# An antibody Fv against a TOBE domain

A lysine stood out from one strand of the target, a TOBE domain-containing protein from Flammeovirga. In the starting complex, the antibody Fv met its positive charge with glutamates and its hydrocarbon stem with nonpolar side chains.

Target sequence: MNRFTGIITRIDGQQNIHQLSIQLNDVSFRALIIDHEINPINFSVGDKVGVIFKDSEVFMGKDHIEHISIQNQVSGVIKNIEIGDVLSRVFLETSIGMVSSLISSSSVKRLDFKKGEKACAFIKTNEIILEKI

Starting Fv: VH: EVKLLESGGGLVQPGGSLKLSCAASGFTFSHYMMNWVRQAPGKGLEWIGEIFQASTIINYTPSLKDKFIISRDNAKNTLYLQMIKVRSEDTALYYCVRENVARNALASWGQGTLVTVSA VL: QAVVTQESALTTSPGETVTLTCRSSTGAITDFFGINWVQEKPDHLFTGLIGGTSIRIPGVPARFSGSLIGDKAALTITGAQTEDEAIYFCALYHNKQWVFGGGTKLTVL

In silico complex, binder last:
């Protein structure tokens, strides 16, 4: 489980669906929030929020990718890899903190991820959970 | 290495004004929220306020709102605290604090600058 | 207005586990992200230890951990060392304000 905090800088959209821009140090995240009819959105620009996403929802690549629809991309240096039979956990040291990713061990081998190398973590906007602070 | 160096403290008479500075180095200053915190002699810590990266939002402890003005100059990597009509209770060490926003943390502190208010 | 309360003083010995607590006047602390722990060493040397209630700031020794225990926030030092003798402040972020506790003086004998 990845847990960070951020500051809401922009809220776009209407009624049921909003996209929030959240600043985490030098990185800007996007999150999709779907309002429930009886629990309207109550986030405001300037609010501090918890930013939470599962390590199983973090994709890994060698570098930032400009021509891809995934909006949340965080570059860093691989600090450690815990290799399992089927799944491996990659720890990426970034400007916002340590990002954890759980991916297939075959992907780790195919991409040749190594401690000390640069890599990029990718997170879809709909996989971000926000909590009021 | 993150460095925060406060300056501008000293002896000031009641009713006077004083502007404190905090010189920042070792990080990209414009990417970080900054805070002022003070500690009066023999007392605990009192948060004065915070300023957002682009100075768009400035929050203060409500009782201090009209006594202090926080500002920043991102081109000079400097945080400021303007003190207005100081009183004896404003005697304290004043600390510049860089916030780590991703961790919601008052992470890096300067050494403080002493303001002494006496007649 | 929130008032944050801490033990005024605690004494421990090297190698012991000690827990400092932090309580809010507004009720139980349930915010998983709003608690900070800050260490003051002699001559007013302040260092952040824990942010976001449980997240160790980089460079802080692993013996320091933050948590919520019952209604309170807690700083636990597992295997205290003599250099851990200091004053420890908790801070609560609430309603766009930081509110500090009074600090706990930890003595390591």
């Amino acid at each position: 489980m990845n847990r960070f905090t951020g500051i809401i800088t922009r809220i776009d959209g209407q009624q049921n669906i909003h996209q929030l821009s959240i600043q985490l140090n030098d990185v800007s995240f996007r999150a999709l929030i779907i309002d429930h009819e009886i629990n309207p959105i109550n986030f405001s620009v300037g609010d501090k929020v918890g930013v939470i996403f599962k390590d199983s929802e973090v994709f890994m690549g060698k570098d930032h990718i400009e021509h891809i629809s995934i909006q949340n991309q965080v570059s860093g240096v691989i600090k450690n890899i815990e290799i399992g039979d089927v799944l491996s956990r990659v720890f990426l040291e970034t400007s916002i903190g340590m990002v954890s990713s759980l991916i297939s061990s075959s992907s780790v081998k195919r991409l040749d991820f190594k401690k000390g190398e640069k890599a990029c973590a990718f997170i879809k906007t709909n996989e971000i959970i926000l909590e009021k602070i | 290495e993150v460095k925060l160096l406060e300056s501008g403290g000293g002896l000031v008479q009641p009713g006077g004004s004083l502007k404190l500075s905090c010189a920042a180095s070792g990080f990209t200053f414009s990417h970080y929220m900054m805070n002022w915190v003070r500690q009066a002699p023999g007392k605990g810590l009192e948060w004065i306020g915070e300023i957002f990266q682009a100075s768009t939002i400035i929050n203060y402890t409500p009782s201090l709102k009209d006594k202090f003005i926080i500002s920043r100059d991102n081109a000079k990597n400097t945080l400021y605290l303007q003190m207005i009509k100081v009183r004896s209770e404003d005697t304290a060490l004043y600390y510049c604090v860089r916030e780590n926003v991703a961790r919601n943390a008052l992470a890096s502190w300067g050494q403080g600058t002493l303001v002494t208010v006496s007649a | 207005q929130a008032v944050v309360t801490q033990e005024s003083a605690l004494t421990t010995s090297p190698g012991e586990t000690v827990t400092l607590t932090c309580r809010s006047s507004t009720g139980a602390i349930t915010d998983f992200f709003g608690i900070n722990w800050v260490q003051e060493k002699p001559d007013h040397l302040f260092t952040g230890l824990i942010g976001g209630t449980s997240i160790r700031i980089p460079g802080v020794p692993a013996r320091f951990s933050g948590s919520l225990i019952g209604d309170k926030a807690a700083l636990t030092i597992t295997g205290a060392q003599t250099e851990d003798e200091a004053i420890y402040f908790c801070a609560l972020y609430h309603n766009k304000q930081w509110v500090f506790g009074g600090g706990t003086k930890l003595t390591v004998l």

All structures and binding changes described here were computed, not measured in the laboratory. Binder residues carry H: or L: for the heavy or light chain and are numbered sequentially along each. Target residues, such as that lysine, K48, have no prefix. Each round mutated the reference, the best design up to that point.

## Round 1: H:Y32→R, H:N104→S, L:D31→S, L:G34→S

H:Y32 lay against N25, while H:N104 hydrogen-bonded to T5 and K48. L:D31 grazed I133, and L:G34 made no lasting contact. Together, the mutations were predicted to destabilize the complex greatly, and no reliable binding mode emerged. Serine may have been too short to bridge T5 and K48, but no mutation could be singled out.

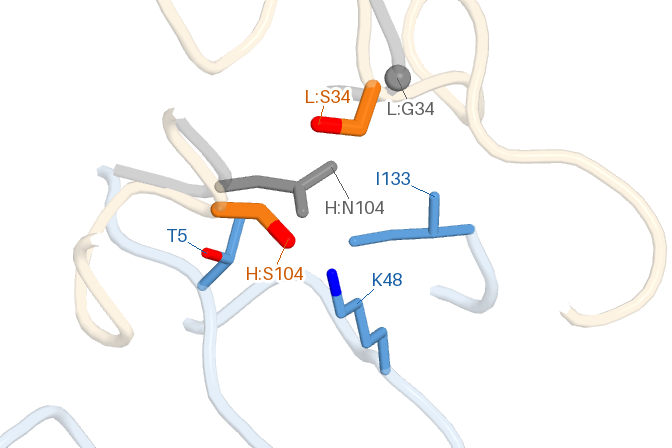
H:N104→S and L:G34→S overlaid on the reference pose near T5, K48 and I133, with old side chains gray, new ones orange and target residues blue. The close-ups each come from a single predicted structure, whose polar contacts are dashed; only those that persist from model to model count as bonds in the text.

## Round 2: H:H31→R, H:A102→W, L:Y93→D

H:H31 rested on D26, and L:Y93 on K48 and I133. H:A102, in CDR-H3, touched I96 and bonded through its backbone to T5 and N25. The variant ranked far lower and could not be placed with confidence. Crowding by tryptophan and loss of the tyrosine ring were both plausible causes.

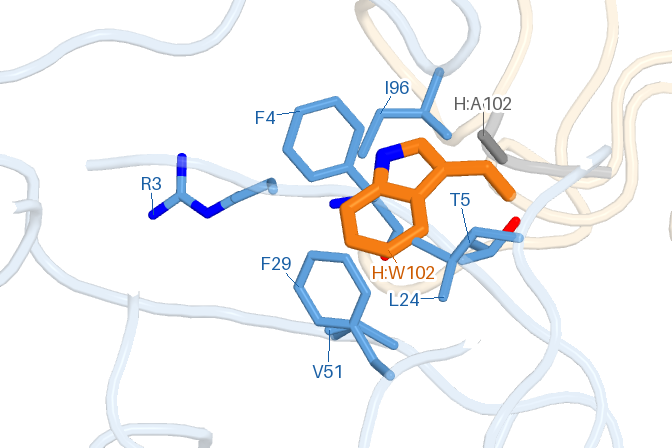
H:A102→W overlaid on the reference pose near F4, T5, L24 and I96.

## Round 3: H:A102→T, L:F33→Q, L:W98→K

Besides the alanine beside T5, this round replaced L:F33, which covered a patch including R3, G50 and I133, and L:W98, which brushed K48. A much weaker binder was expected, and its orientation was uncertain. Branched threonine may have fitted poorly, or the new lysine may have repelled K48.

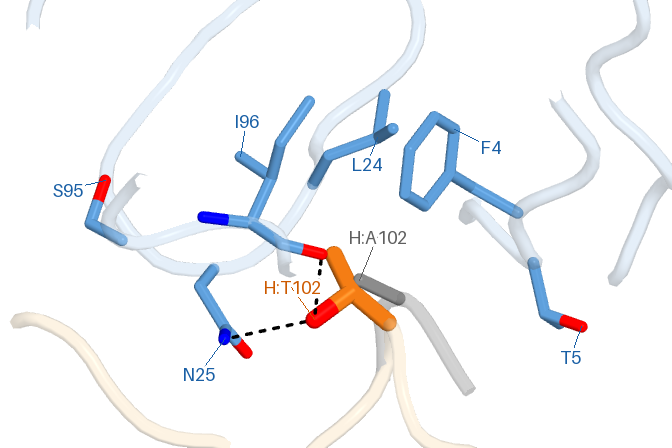
H:A102→T near T5, N25 and I96.

## Round 4: H:R103→Q

H:R103 only skimmed T5, I96, G97 and M98. Glutamine was predicted to stabilize the complex, and this variant became the reference. It hydrogen-bonded to the backbone of I96, although H:N100 lost its bond to N25. A shorter, neutral amide probably suited this loop better than a long, charged side chain with no firm partner.

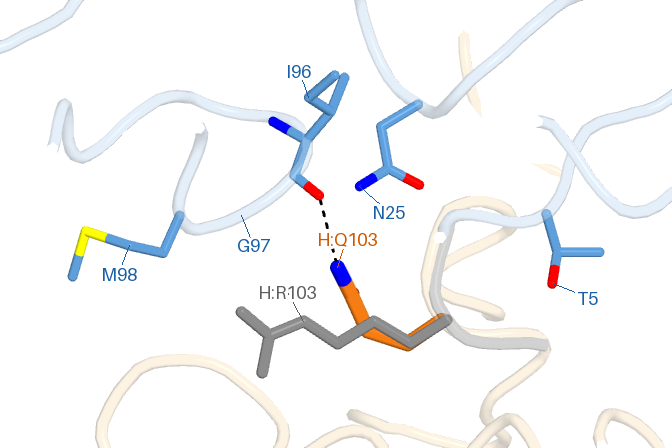
H:R103→Q near I96, G97 and M98.

## Round 5: H:Y32→W, L:F33→Q, L:W98→Y

H:Y32 now touched N25 and hydrogen-bonded to D26, L:F33 covered R3, G50, I52 and I133, and L:W98 brushed K48. The variant ranked about level with the reference, which was retained.

The glutamine kept only I133, but neighboring L:F32 took over R3 and G50, perhaps compensating. Hydrogen bonds to D26, I96 and K48 disappeared, while that from H:N100 to N25 returned.

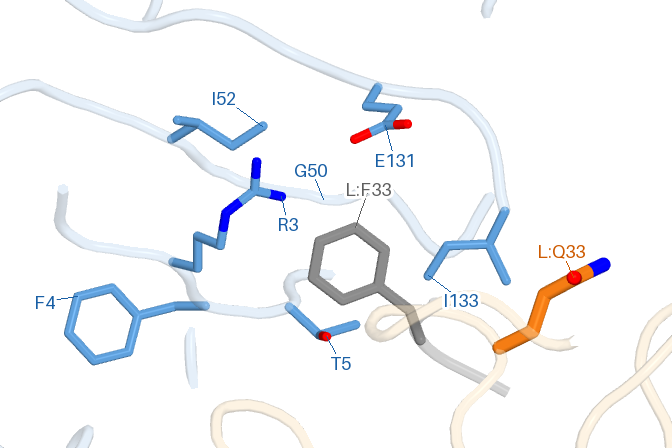
L:F33→Q near R3, G50, I52 and I133.

## Round 6: L:Y93→L

The ring of L:Y93 lay against K48. With leucine there, the Fv was expected to be a weaker binder. Leucine hardly reached K48, and the salt bridge from L:K96 to D47 was lost. An aromatic face, able to support both the stem and the charge of a lysine, probably served this position better.

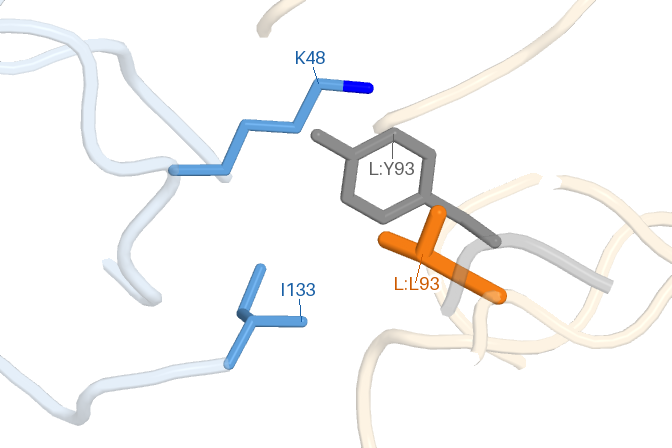
L:Y93→L near K48 and I133.

## Round 7: H:A102→L

H:A102 paired backbone to backbone with T5, bonded to N25 and touched I96. Leucine alone was predicted to destabilize the complex severely, leaving no dependable pose. With the main chain so close to the target strand, there was probably little room for more than a methyl group. This could also have contributed in rounds 2 and 3.

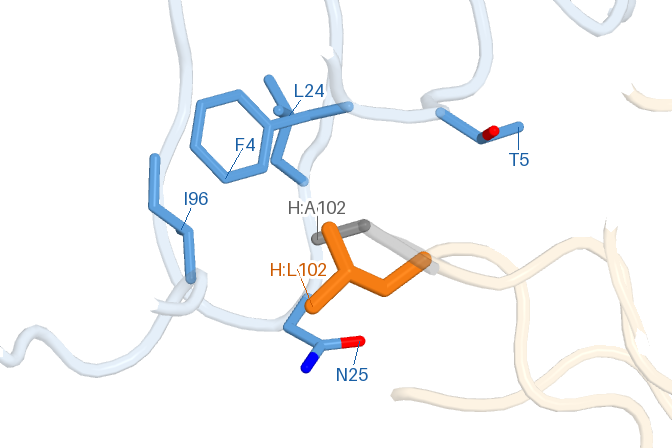
H:A102→L near T5, L24, N25 and I96.

## Round 8: H:V101→I

H:V101 sat on G6 and I7, its backbone bonded to N25. Isoleucine ranked higher and was carried forward. It preserved those interactions and added packing against Q23 and N25. Because glycine has no side chain, G6 likely left a hollow that the extra carbon filled more completely.

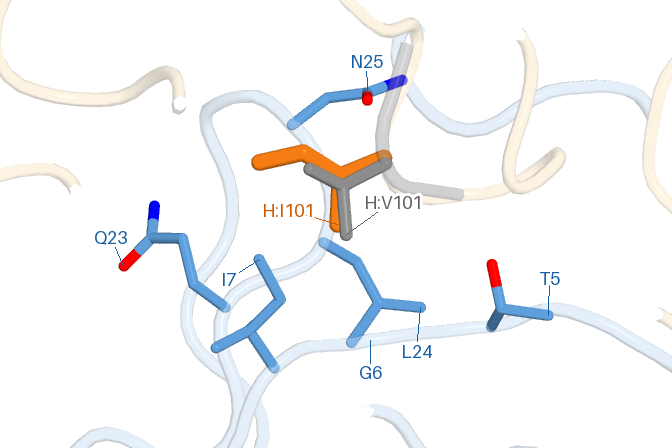
H:V101→I near G6, I7, Q23 and N25.

## Round 9: H:I57→H

H:I57 made only glancing contact with V45 and G46. Histidine was predicted to leave stability essentially unchanged, so isoleucine stayed. The ring touched the same residues just as lightly, suggesting a tolerant edge of the interface.

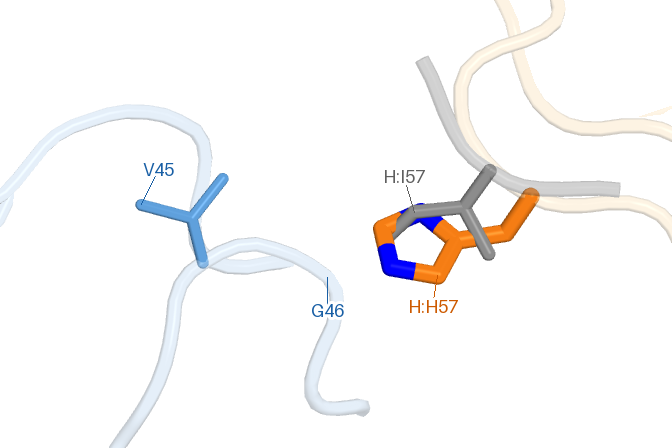
H:I57→H near V45 and G46.

## Round 10: H:Y32→S, H:F52→Y, H:A102→L

H:Y32 engaged N25 and D26, H:F52 lay on I7 and G46, and H:A102 remained paired with T5. This combination was expected to be a far weaker binder.

The new tyrosine bonded to the G46 backbone, and leucine kept the T5 pairing while touching L24, N25 and I96. However, serine lost touch with the target, and the backbones at H:101 and H:102 both lost their bonds to N25. Leucine may have won its contacts by displacing the loop, consistent with round 7.

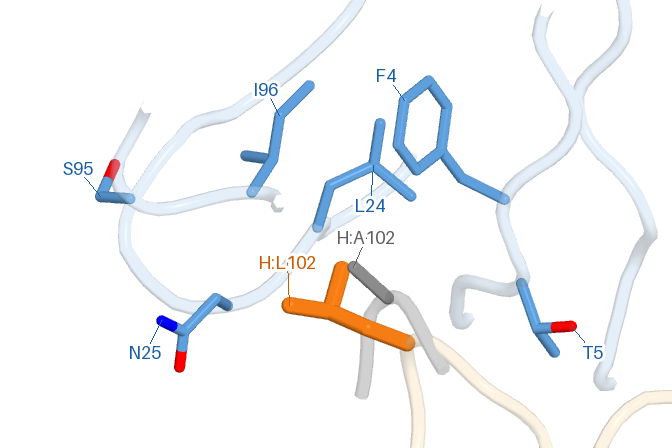
H:A102→L near T5, L24, N25 and I96.

## Round 11: H:H31→N, H:A102→N, L:D31→I, L:F33→L

H:H31 hydrogen-bonded to D26, H:A102 adjoined T5 and I96, L:D31 grazed I133, and L:F33 covered the patch around G50. The variant fell far below the reference in rank, with no trustworthy arrangement on the target. Enlarging H:A102 was again a suspect, though the other mutations might have contributed.

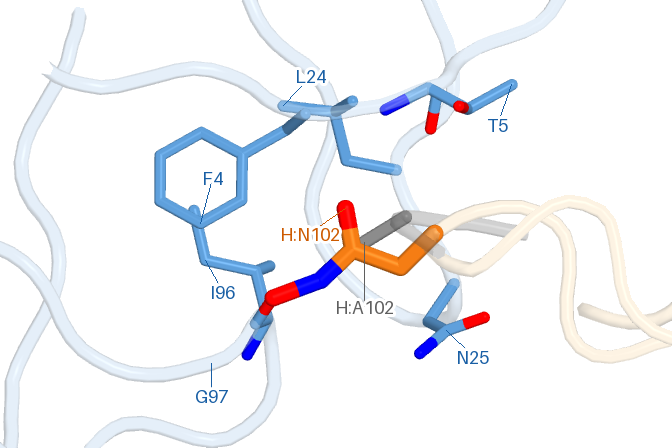
H:A102→N near T5, N25 and I96.

## Round 12: H:T28→N, H:F52→W, H:I101→D, L:Y93→E

H:T28 skimmed D26, and H:F52 rested on I7 and G46. H:I101 lay over G6, and L:Y93 against K48 and I133. A large destabilization was predicted, and the binding mode was unresolved. Putting carboxylates in place of packing side chains probably cost both surface contact and hydration, although neither was tested alone.

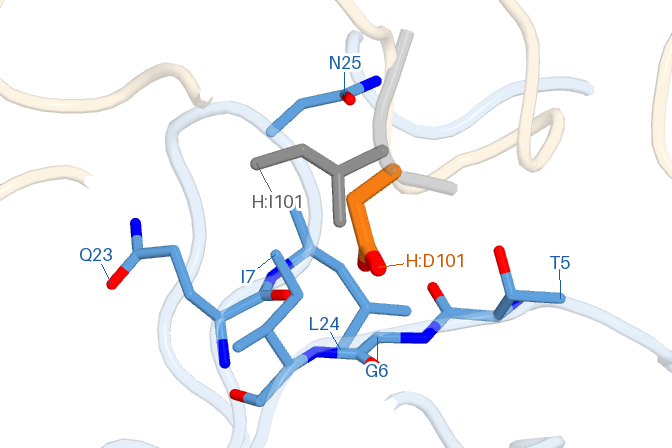
H:I101→D overlaid on the reference pose near G6, I7, Q23 and N25.

## Round 13: H:F52→N, H:E99→L, L:D31→E, L:Y93→W

H:F52 contacted I7 and G46, H:E99 formed a salt bridge with K48, L:D31 grazed I133, and L:Y93 lay against K48 and I133. The resulting Fv was expected to be a stronger binder and became the reference.

Tryptophan kept the tyrosine's partners, while the other new side chains made little or no contact. H:E50 took over the K48 salt bridge, and H:Q53 bonded to the N25 backbone, though the hydrogen bonds to D26 were lost. The broader ring may have helped, but the gain could be assigned only to the whole set.

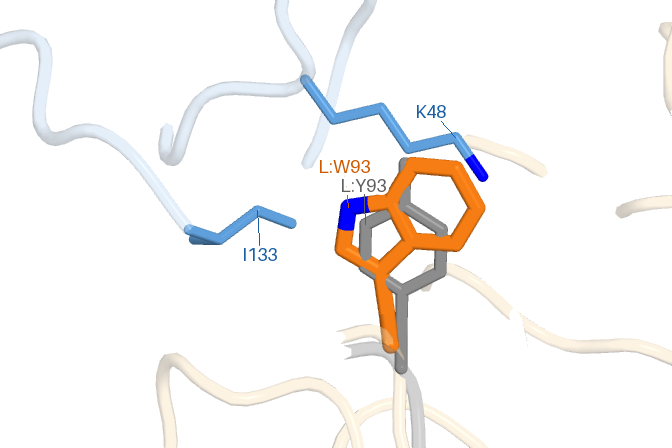
L:Y93→W near K48 and I133.

## Round 14: H:N59→L, H:A107→E, L:F32→V

H:N59 brushed G46, H:A107 had no steady partner, and L:F32 leaned on R3. These mutations were predicted to stabilize the complex, and all were kept. None of the new side chains engaged the target appreciably, but L:F33 picked up R3 and H:N100 bonded to N25 again. The benefit was perhaps indirect, as the mutated residues' own contacts did not explain it.

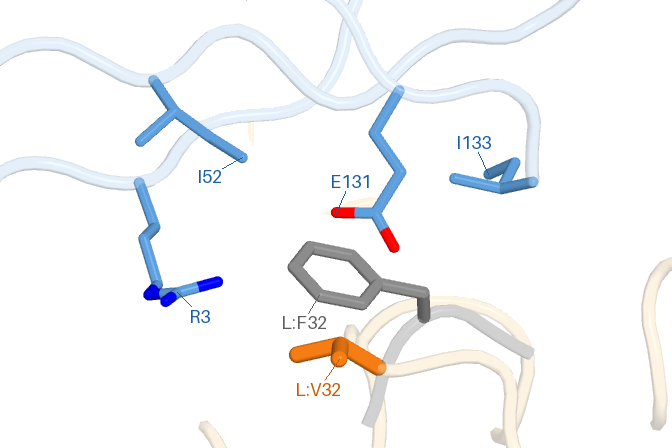
L:F32→V near R3, I52 and I133.

## Round 15: H:M33→V, H:I101→Q, L:W93→Q

H:M33 touched I7, H:I101 spanned T5, G6, L24, N25 and K48, and L:W93 lay against K48 and I133. The variant ranked much lower. The Fv shifted, none of the replacements held a contact, and the H:E50 salt bridge was lost. Removing so much nonpolar surface at once probably unseated the binder.

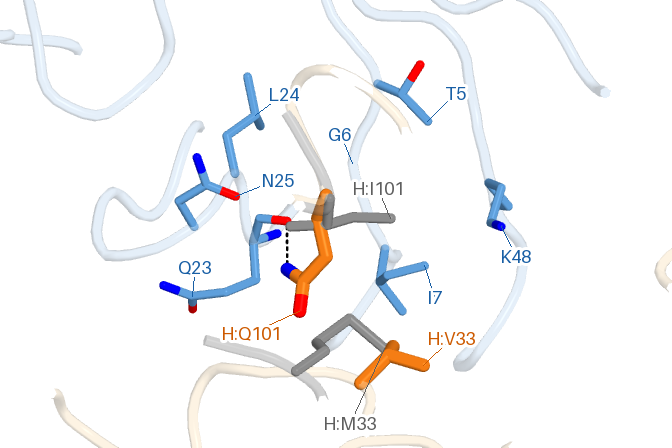
H:I101→Q and H:M33→V near G6, I7, N25 and K48.

## Round 16: L:V32→L

L:V32 had no persistent contact with the target. Leucine was expected to bind about equally well, and the reference was unchanged. It too stayed clear of the target, which likely explained the indifference, although L:F33 lost contact with G50.

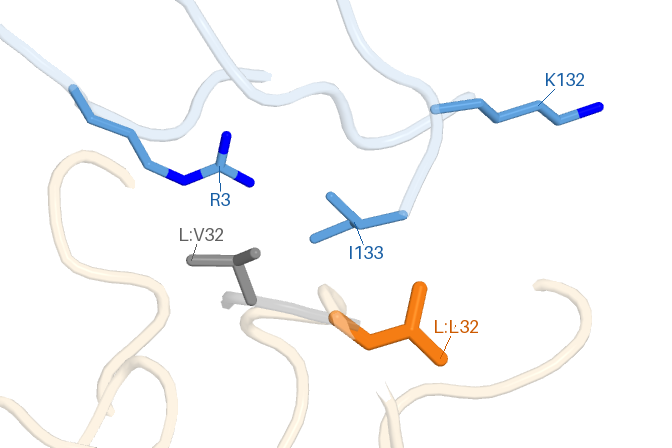
L:V32→L near R3, K132 and I133.

## The resulting design

The best design came from round 14 and combined the mutations of rounds 4, 8, 13 and 14. It ranked far higher than the starting Fv, with a confidently predicted interface.

Final Fv: VH: EVKLLESGGGLVQPGGSLKLSCAASGFTFSHYMMNWVRQAPGKGLEWIGEINQASTIILYTPSLKDKFIISRDNAKNTLYLQMIKVRSEDTALYYCVRLNIAQNALESWGQGTLVTVSA VL: QAVVTQESALTTSPGETVTLTCRSSTGAITEVFGINWVQEKPDHLFTGLIGGTSIRIPGVPARFSGSLIGDKAALTITGAQTEDEAIYFCALWHNKQWVFGGGTKLTVL

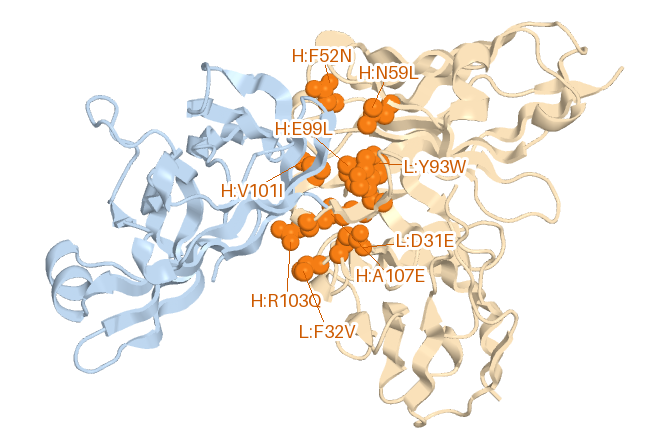
The final complex, with the target pale blue, the binder pale orange and side chains that differ from the start as orange spheres.

## What the target asked of a binder

The predictions favored a CDR-H3 fitted closely to the strand from T5 to I7 and to N25. Isoleucine suited H:101, alanine allowed close backbone pairing at H:102, and glutamine at H:103 reached the I96 backbone. The asparagines H:N100 and H:N104 bonded to N25 and K48.

Around K48, they favored an aromatic ring at L:93, with an acidic partner at H:E50 and L:K96 paired to neighboring D47. L:F33 covered R3, G50 and I133, although its loss was tolerated in one combination. H:57 and L:32 accepted the single substitutions tried.

The changes to avoid, by these predictions, were enlarging H:A102 and removing the ring at L:93. Polar or charged side chains at H:101 also appeared unfavorable, though they were tested only alongside other mutations.